User: The target is a phosphopantetheine-binding protein from Streptosporangiaceae.

Target sequence: MGDGVREGVIALLRESLQIEPGDDGSQDLSERGITSFQSVVLLMALEERFGITVPDDVLMLENFLTVDRIVTLVESLRDAPGLESPRAHG

Starting binder: MNLEKDFEEFLETLLRNASLLIDMVEEFVEKSEGMSEEEAIEAAEEYMRVLSELLERSFIRELARKAAQ

Predicted structure:
């Protein structure tokens, strides 16, 4: 269901951004060094990995402050009606 | 069809991204202060690639949205 989302987000932070998110998903990523450049990289990596489209009006650092917020955002966007294609047999 | 309204919406979309674009440029300027010319060129190329991807993403989404109208 959503088991791979958190793991995927953590992998993107480690591999694409060189940021270690820590064990607590509520920790502020700005304390771990996330910048505006890295936020844009993360945005596009999230869209590619999870097949989602992040709306421009939520494209703000405040929405990427913690792993928990990123996971919630991705899960809510994967449930959006416009992302129904992967469930063609379900 | 209302081309002036569509163009205004496209400009507003670009302006919403503008604060991130400005932040990235300011970050690059600060980062580059200690760089050699060769290092600065490499960093600028990386920043420009990401900026271009962001702008292209926003522009393509706006064109696709208008095509669906």
């Amino acid at each position: 269901m959503g088991d791979g989302v958190r793991e995927g987000v953590i992998a993107l932070l480690r591999e694409s951004l060189q940021i270690e998110p820590g064990d607590d998903g509520s920790q502020d990523l700005s304390e771990r060094g996330i910048t505006s450049f890295q936020s844009v990289v993360l945005l596009m990596a999230l869209e590619e990995r999870f097949g989602i489209t992040v709306p421009d009006d939520v494209l703000m650092l405040e929405n990427f402050l913690t792993v928990d917020r990123i996971v919630t955002l991705v899960e809510s966007l994967r449930d959006a009606p416009g992302l129904e294609s992967p469930r063609a047999h379900g | 069809m209302n081309l002036e309204k569509d163009f205004e919406e496209f400009l507003e979309t670009l302006l919403r991204n503008a604060s991130l674009l400005i932040d990235m440029v300011e970050e690059f300027v600060e980062k580059s202060e200690g760089m050699s010319e060769e290092e600065a060129i490499e960093a600028a190329e990386e920043y420009m690639r990401v900026l271009s991807e962001l702008l292209e993403r926003s522009f393509i989404r706006e064109l696709a949205r208008k095509a669906a109208q």

All structures and effects here are model predictions, untested by experiment.

In the binder's third helix, Glu46 touches target Phe37; Val50 touches Phe37, Val40 and Val41; Glu53 meets Met44; and Arg61 contacts Thr53 and Val54's backbone. Do p.Glu46Phe, p.Val50Leu, p.Glu53Leu and p.Arg61Tyr together weaken the interaction?

Expert: Yes, it is predicted to weaken. The mutant has no reliable placement, so the cause is unclear. The starting binder remains the template, the best design so far.

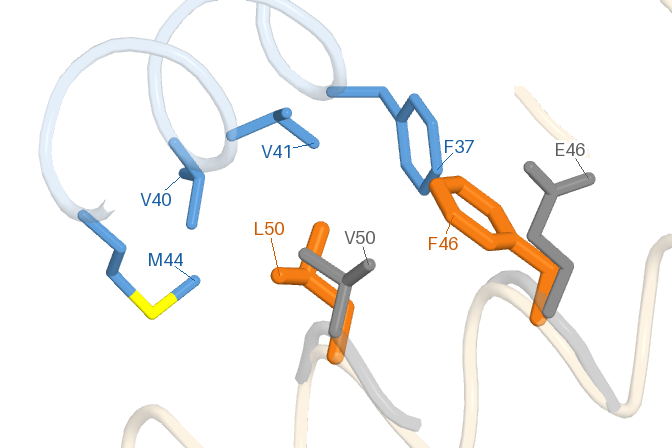
Binder p.Val50Leu and p.Glu46Phe (old gray, new orange), overlaid on the earlier pose near target Phe37 and Val40 (blue). In every panel, a dashed line is a polar contact in that particular model; a bond that most other predictions lack is treated as absent in the text.

User: Leu14, in the binder's first helix, makes no steady target contact. How does p.Leu14Phe compare?

Expert: It probably outperforms the template and replaces it. The longer aromatic side chain reaches target Asp56 and Leu59, plausibly covering more of that loop. Binder Leu20 also gains contacts with target Ser36, Ser39 and Val40.

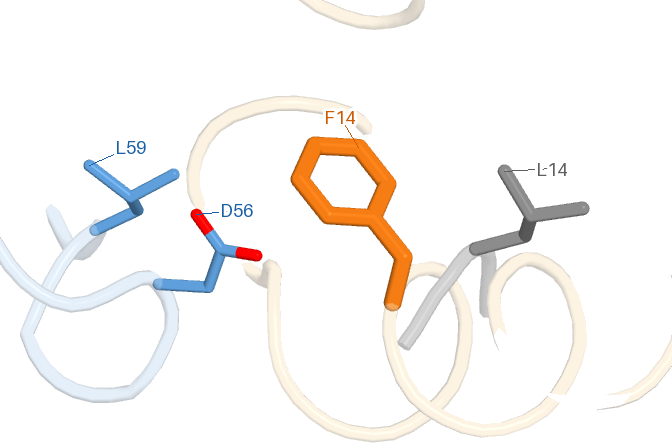
Binder p.Leu14Phe with target Asp56 and Leu59.

User: Binder Phe10 grazes target Asp56, Asp23 grazes Ser36 and Leu61, Glu46 meets Phe37, and Glu53 meets Met44. Would p.Phe10Tyr, p.Asp23Pro, p.Glu46Arg and p.Glu53Gln loosen the hold?

Expert: Yes, the predicted hold loosens greatly, with no dependable pose. Proline may disturb the second helix, though its effect is not isolated.

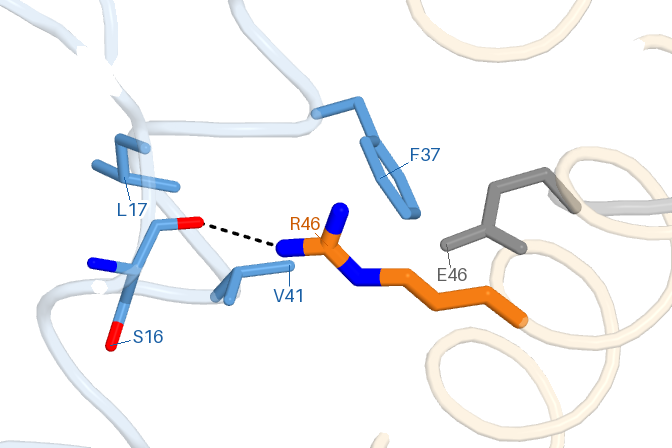
Binder p.Glu46Arg with target Phe37 and Val41.

User: Binder loop residue Ala18 brushes target Leu59. In the second helix, Leu20 contacts target Ser36, Ser39, Val40 and Leu59 through Leu61, while Met24 touches Ser36, Phe37 and Val40. Binder Ala64 has no steady partner. Do p.Ala18Ser, p.Leu20Phe, p.Met24Leu and p.Ala64Lys weaken binding?

Expert: No, predicted binding tightens, and all four enter the template. Ser18 hydrogen-bonds to target Leu59's backbone. Phe20 trades target Ser36 and Leu61 for Leu43 and Phe64, perhaps filling that hydrophobic pocket better. Leu24 keeps target Phe37 and Val40, and Lys64 stays unengaged. Their contributions cannot be separated.

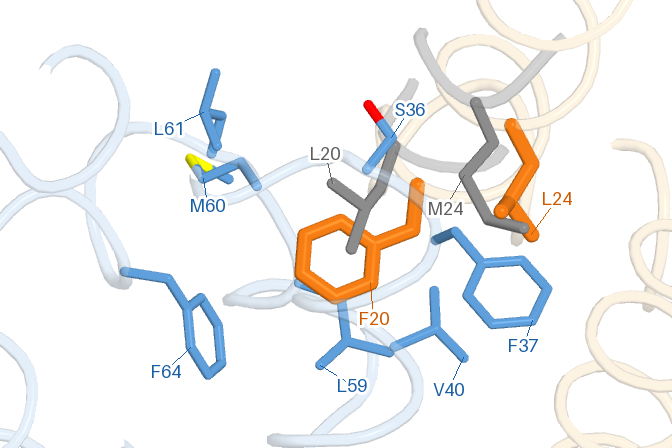
Binder p.Leu20Phe and p.Met24Leu with target Val40, Leu59 and Phe64.

User: Binder Phe14 covers target Asp56 and Leu59, Val50 touches Phe37 and Val40, Glu53 meets Met44, and Arg61 pairs with Glu47 beside Thr53. Evaluate p.Phe14Ala, p.Val50Leu, p.Glu53Pro and p.Arg61Glu.

Expert: This mutant probably falls far below the template, and its placement is uncertain. Losing the ring, putting proline mid-helix and facing target Glu47 with another acid could each hurt.

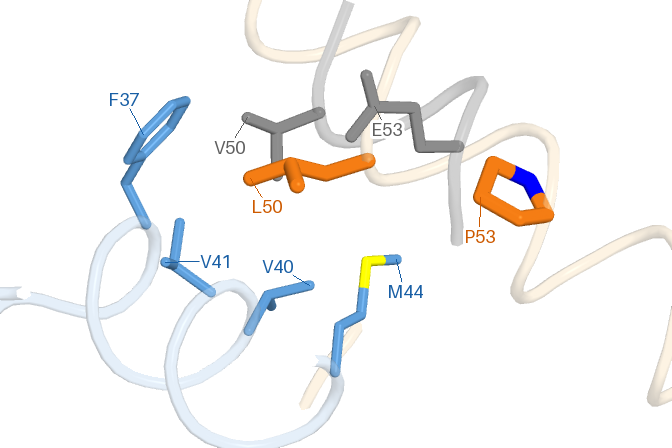
Binder p.Val50Leu and p.Glu53Pro with target Val40 and Met44.

User: Binder Glu27 hydrogen-bonds to the backbone of target Ser36 and Phe37. Binder Arg57 pairs with target Glu47 and Asp56, and contacts Leu43 and Val54. With binder Phe14 and Val50 positioned as before, would p.Phe14Leu, p.Glu27Arg, p.Val50Phe and p.Arg57Leu loosen the hold?

Expert: Yes, it is expected to loosen sharply, and no convincing pose emerges. Neither arginine at 27 nor leucine at 57 can reproduce the old side chain's polar bonds, which may contribute.

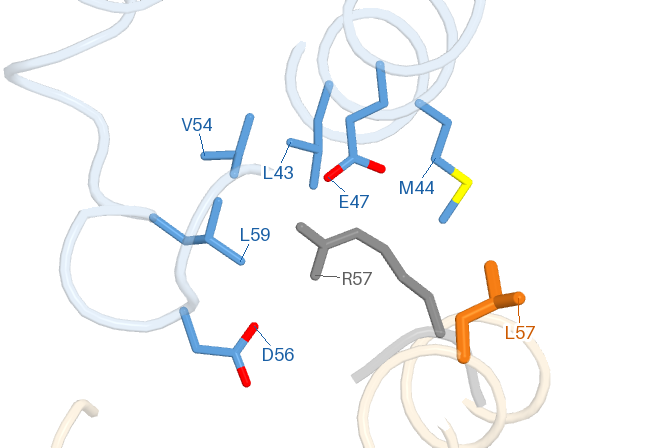
Binder p.Arg57Leu, overlaid on the earlier pose near target Glu47 and Asp56.

User: Binder Phe20 fills the target pocket around Leu43 and Phe64, Val50 touches Phe37 and Val40, Glu53 meets Met44, and Arg57 pairs with Glu47 and Asp56. Do p.Phe20Val, p.Val50Ile, p.Glu53Trp and p.Arg57Tyr weaken binding?

Expert: Yes, predicted binding is much weaker, without a trustworthy pose. Valine may underfill the pocket, and tyrosine forfeits the salt bridges.

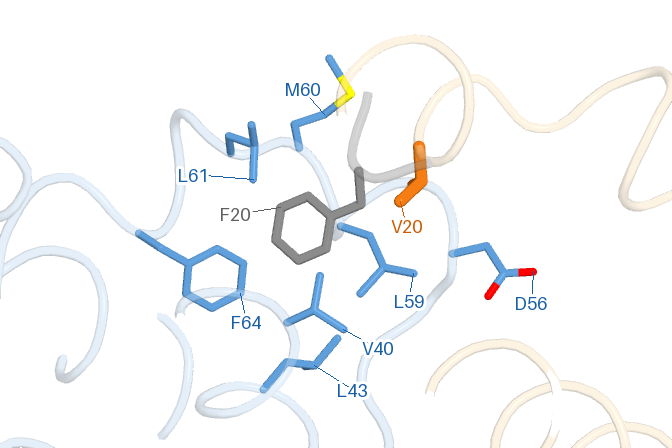
Binder p.Phe20Val with target Leu43, Leu59 and Phe64.

User: Ser58, in the binder's third helix, hydrogen-bonds to target Asp56. Evaluate p.Ser58Tyr.

Expert: It probably beats the template and is kept. Tyrosine lies against target Leu43, Asp56 and Leu59 and hydrogen-bonds to Glu47 and Val54's backbone. A ring tipped with a hydroxyl seems well suited to this partly oily, partly polar surface. Binder Arg57 shifts toward target Met44, and binder Asn17 now bonds to target Asp56.

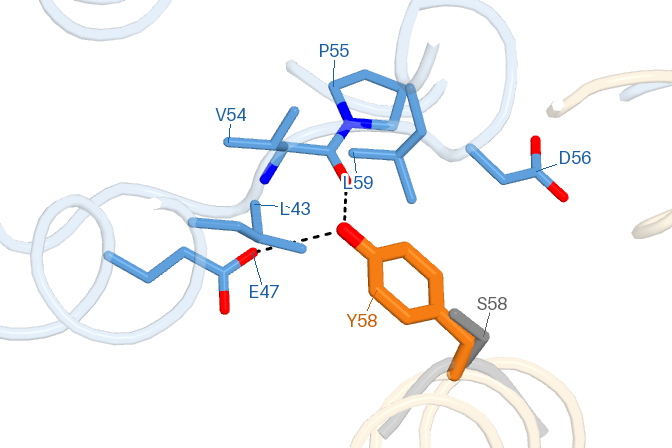
Binder p.Ser58Tyr with target Leu43, Glu47, Val54 and Leu59.

User: Besides that bond, binder Asn17 touches target Asp57. Would p.Asn17Lys loosen the hold?

Expert: No, the predicted hold is about the same, so Asn17 stays. Lysine forms a salt bridge with target Asp56, apparently an even trade for the hydrogen bond.

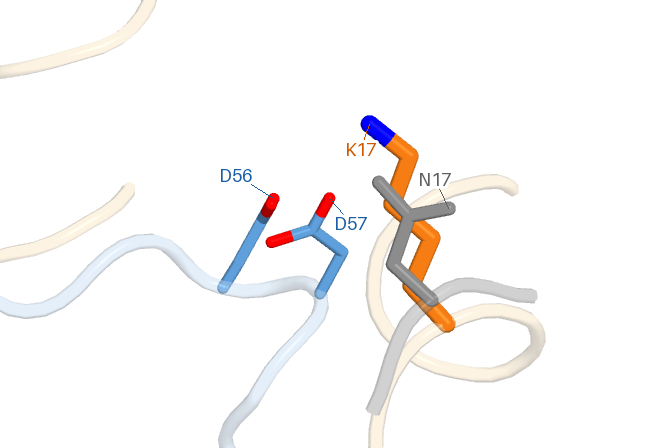
Binder p.Asn17Lys with target Asp56 and Asp57.

User: Binder Thr13 has no steady partner, Leu24 touches target Phe37 and Val40, Glu46 meets Phe37, and Arg49 grazes it. Do p.Thr13His, p.Leu24Ile, p.Glu46Phe and p.Arg49Leu weaken binding?

Expert: Yes, substantially in the model. Ile24 trades target Val40 for Ser36, Phe46 meets Phe37, and His13 and Leu49 are unengaged. The binder shifts, losing Phe14's contacts and Asn17's hydrogen bond. Isoleucine's different branching may fit poorly, but no mutation is singled out.

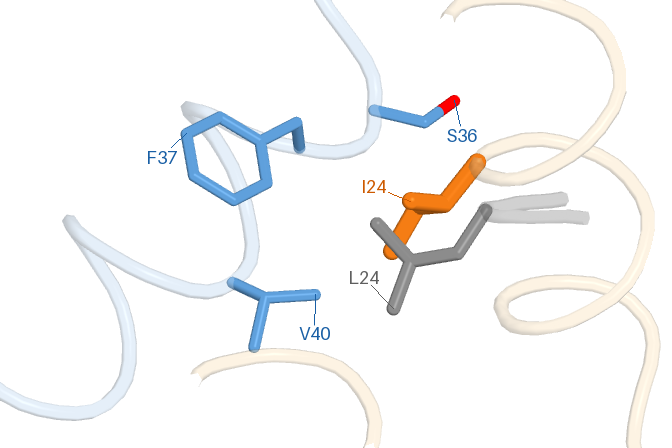
Binder p.Leu24Ile with target Ser36, Phe37 and Val40.

User: Binder Arg49, in the third helix, only skims target Phe37. Evaluate p.Arg49Gly.

Expert: It probably matches the template and is not adopted. Glycine loses a contact that seems dispensable.

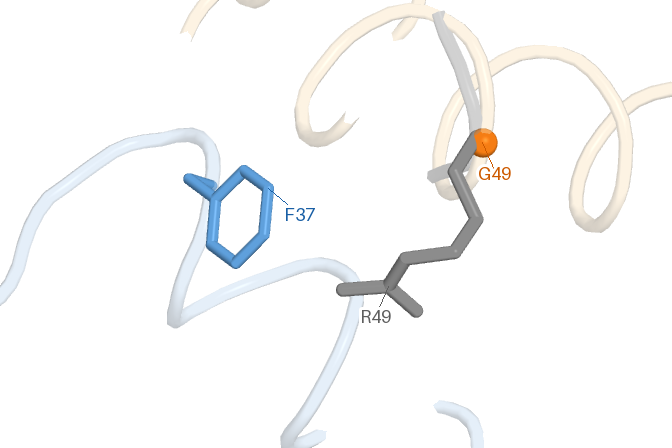
Binder p.Arg49Gly with target Phe37.

User: Binder Thr13 is unengaged, Asn17 bonds to target Asp56, Leu24 touches Phe37 and Val40, and Arg61 pairs with Glu47. Would p.Thr13Tyr, p.Asn17Arg, p.Leu24Tyr and p.Arg61Tyr loosen the hold?

Expert: Yes, a large loss is predicted, with no reliable pose. Tyr24 may crowd the interface, and Tyr61 cannot form the salt bridge.

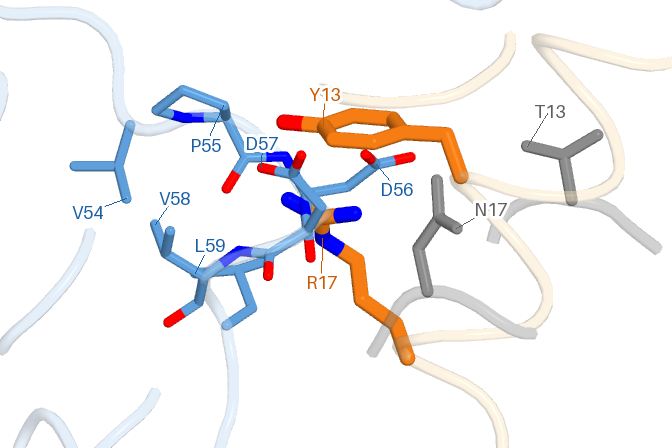
Binder p.Asn17Arg and p.Thr13Tyr, overlaid on the earlier pose near target Asp56 and Asp57.

User: Binder Val50 touches target Phe37 and Val40, while binder Thr13, Phe28 and Glu62 lack steady partners. Do p.Thr13Glu, p.Phe28Tyr, p.Val50Leu and p.Glu62Phe weaken binding?

Expert: No, computed binding tightens, and all four are kept. Leu50 adds target Val41 and Met44, and binder Leu54 also gains Met44. The other three remain unengaged. Fuller hydrophobic packing is a plausible reason, though unproven: Leu50 also appears in two poorer mutants, so its companions matter.

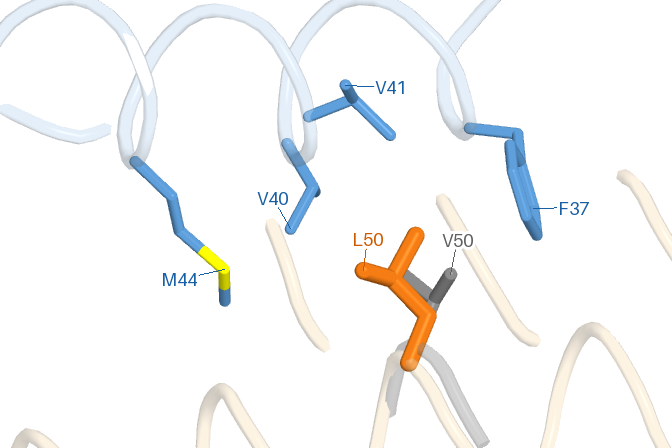
Binder p.Val50Leu with target Phe37, Val40, Val41 and Met44.

User: Binder Phe20 and Leu50 flank target Val40, Glu27 bonds to Ser36 and Phe37, and Arg61 pairs with Glu47. Evaluate p.Phe20Met, p.Glu27Thr, p.Leu50Met and p.Arg61Asn.

Expert: The mutant probably performs far worse, and its pose is doubtful. The shorter Thr27 and Asn61 may miss their partners, while flexible methionines may pack less snugly.

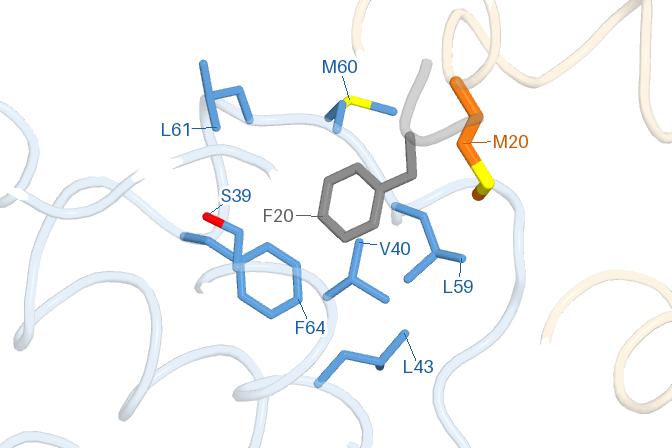
Binder p.Phe20Met, overlaid on the earlier pose near target Leu43 and Phe64.

User: Glu27, in the binder's second helix, touches target Thr35 and bonds to Ser36's side chain and the Ser36 and Phe37 backbone. Would p.Glu27Ala loosen the hold?

Expert: Yes, the predicted hold loosens greatly. Alanine merely brushes target Ser36, and binder Glu13 ends up near the like-charged target Asp56. Glutamate probably caps the start of a target helix by accepting hydrogen bonds from exposed backbone NH groups. That also fits the poor mutants carrying arginine or threonine here.

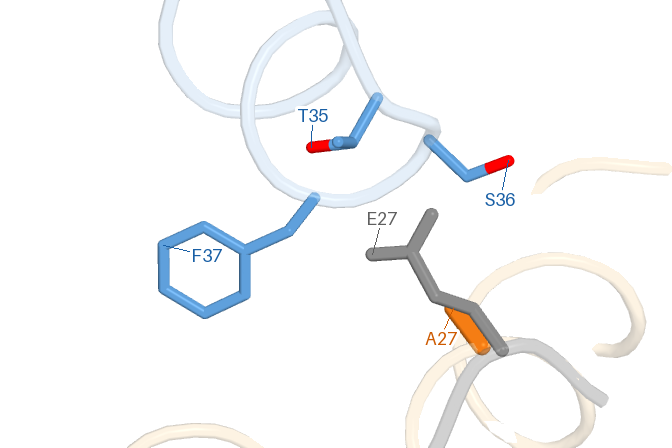
Binder p.Glu27Ala with target Thr35, Ser36 and Phe37.

User: Glu12, in the binder's first helix, has no steady target contact. Does p.Glu12Arg weaken binding?

Expert: No, predicted binding is essentially unaffected, presumably because arginine is equally unengaged. Glu12 stays.

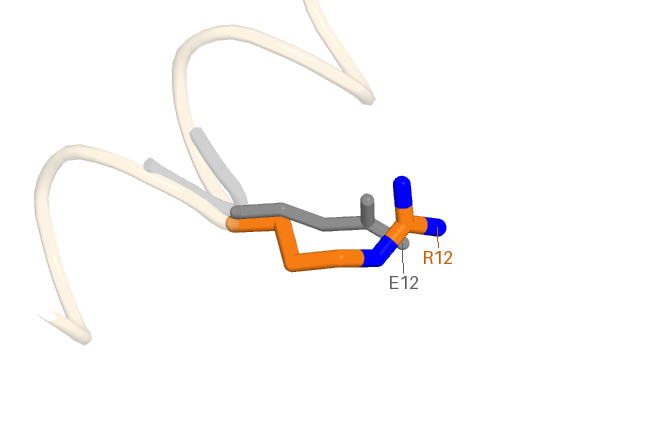
Binder p.Glu12Arg, with no target residue close enough to draw.

User: Which design is best, and what does this target want?

Expert: The current template, predicted to be far better than the start, with a confidently modelled interface: MNLEKDFEEFLEEFLRNSSFLIDLVEEYVEKSEGMSEEEAIEAAEEYMRLLSELLERYFIRFLKRKAAQ

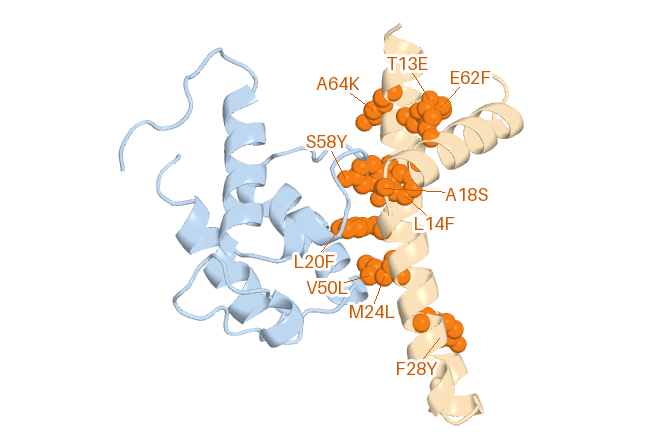
The final complex, with the target pale blue, the binder pale orange and changed side chains as orange spheres.

The predictions favor hydrophobic binder residues along the target helix bearing Phe37, Val40, Leu43 and Met44: Phe20 in the pocket, with leucines at 24, 50 and 54. Binder Phe14 and Tyr58 cover the target loop at Asp56 and Leu59, and these two have the support of single mutations.

Among polar binder residues, the clearest need is Glu27, bonded to target Ser36 and Phe37. Asparagine or lysine at 17 suits target Asp56, Ser18 bonds to Leu59's backbone, and Arg57 and Arg61 complement Glu47. Binder positions 12 and 49 tolerate the changes tried.

The predictions argue most directly against replacing Glu27. More tentatively, since these mutations come in groups, they disfavor helix prolines, smaller residues at 14 or 20, and losing the arginines at 57 and 61.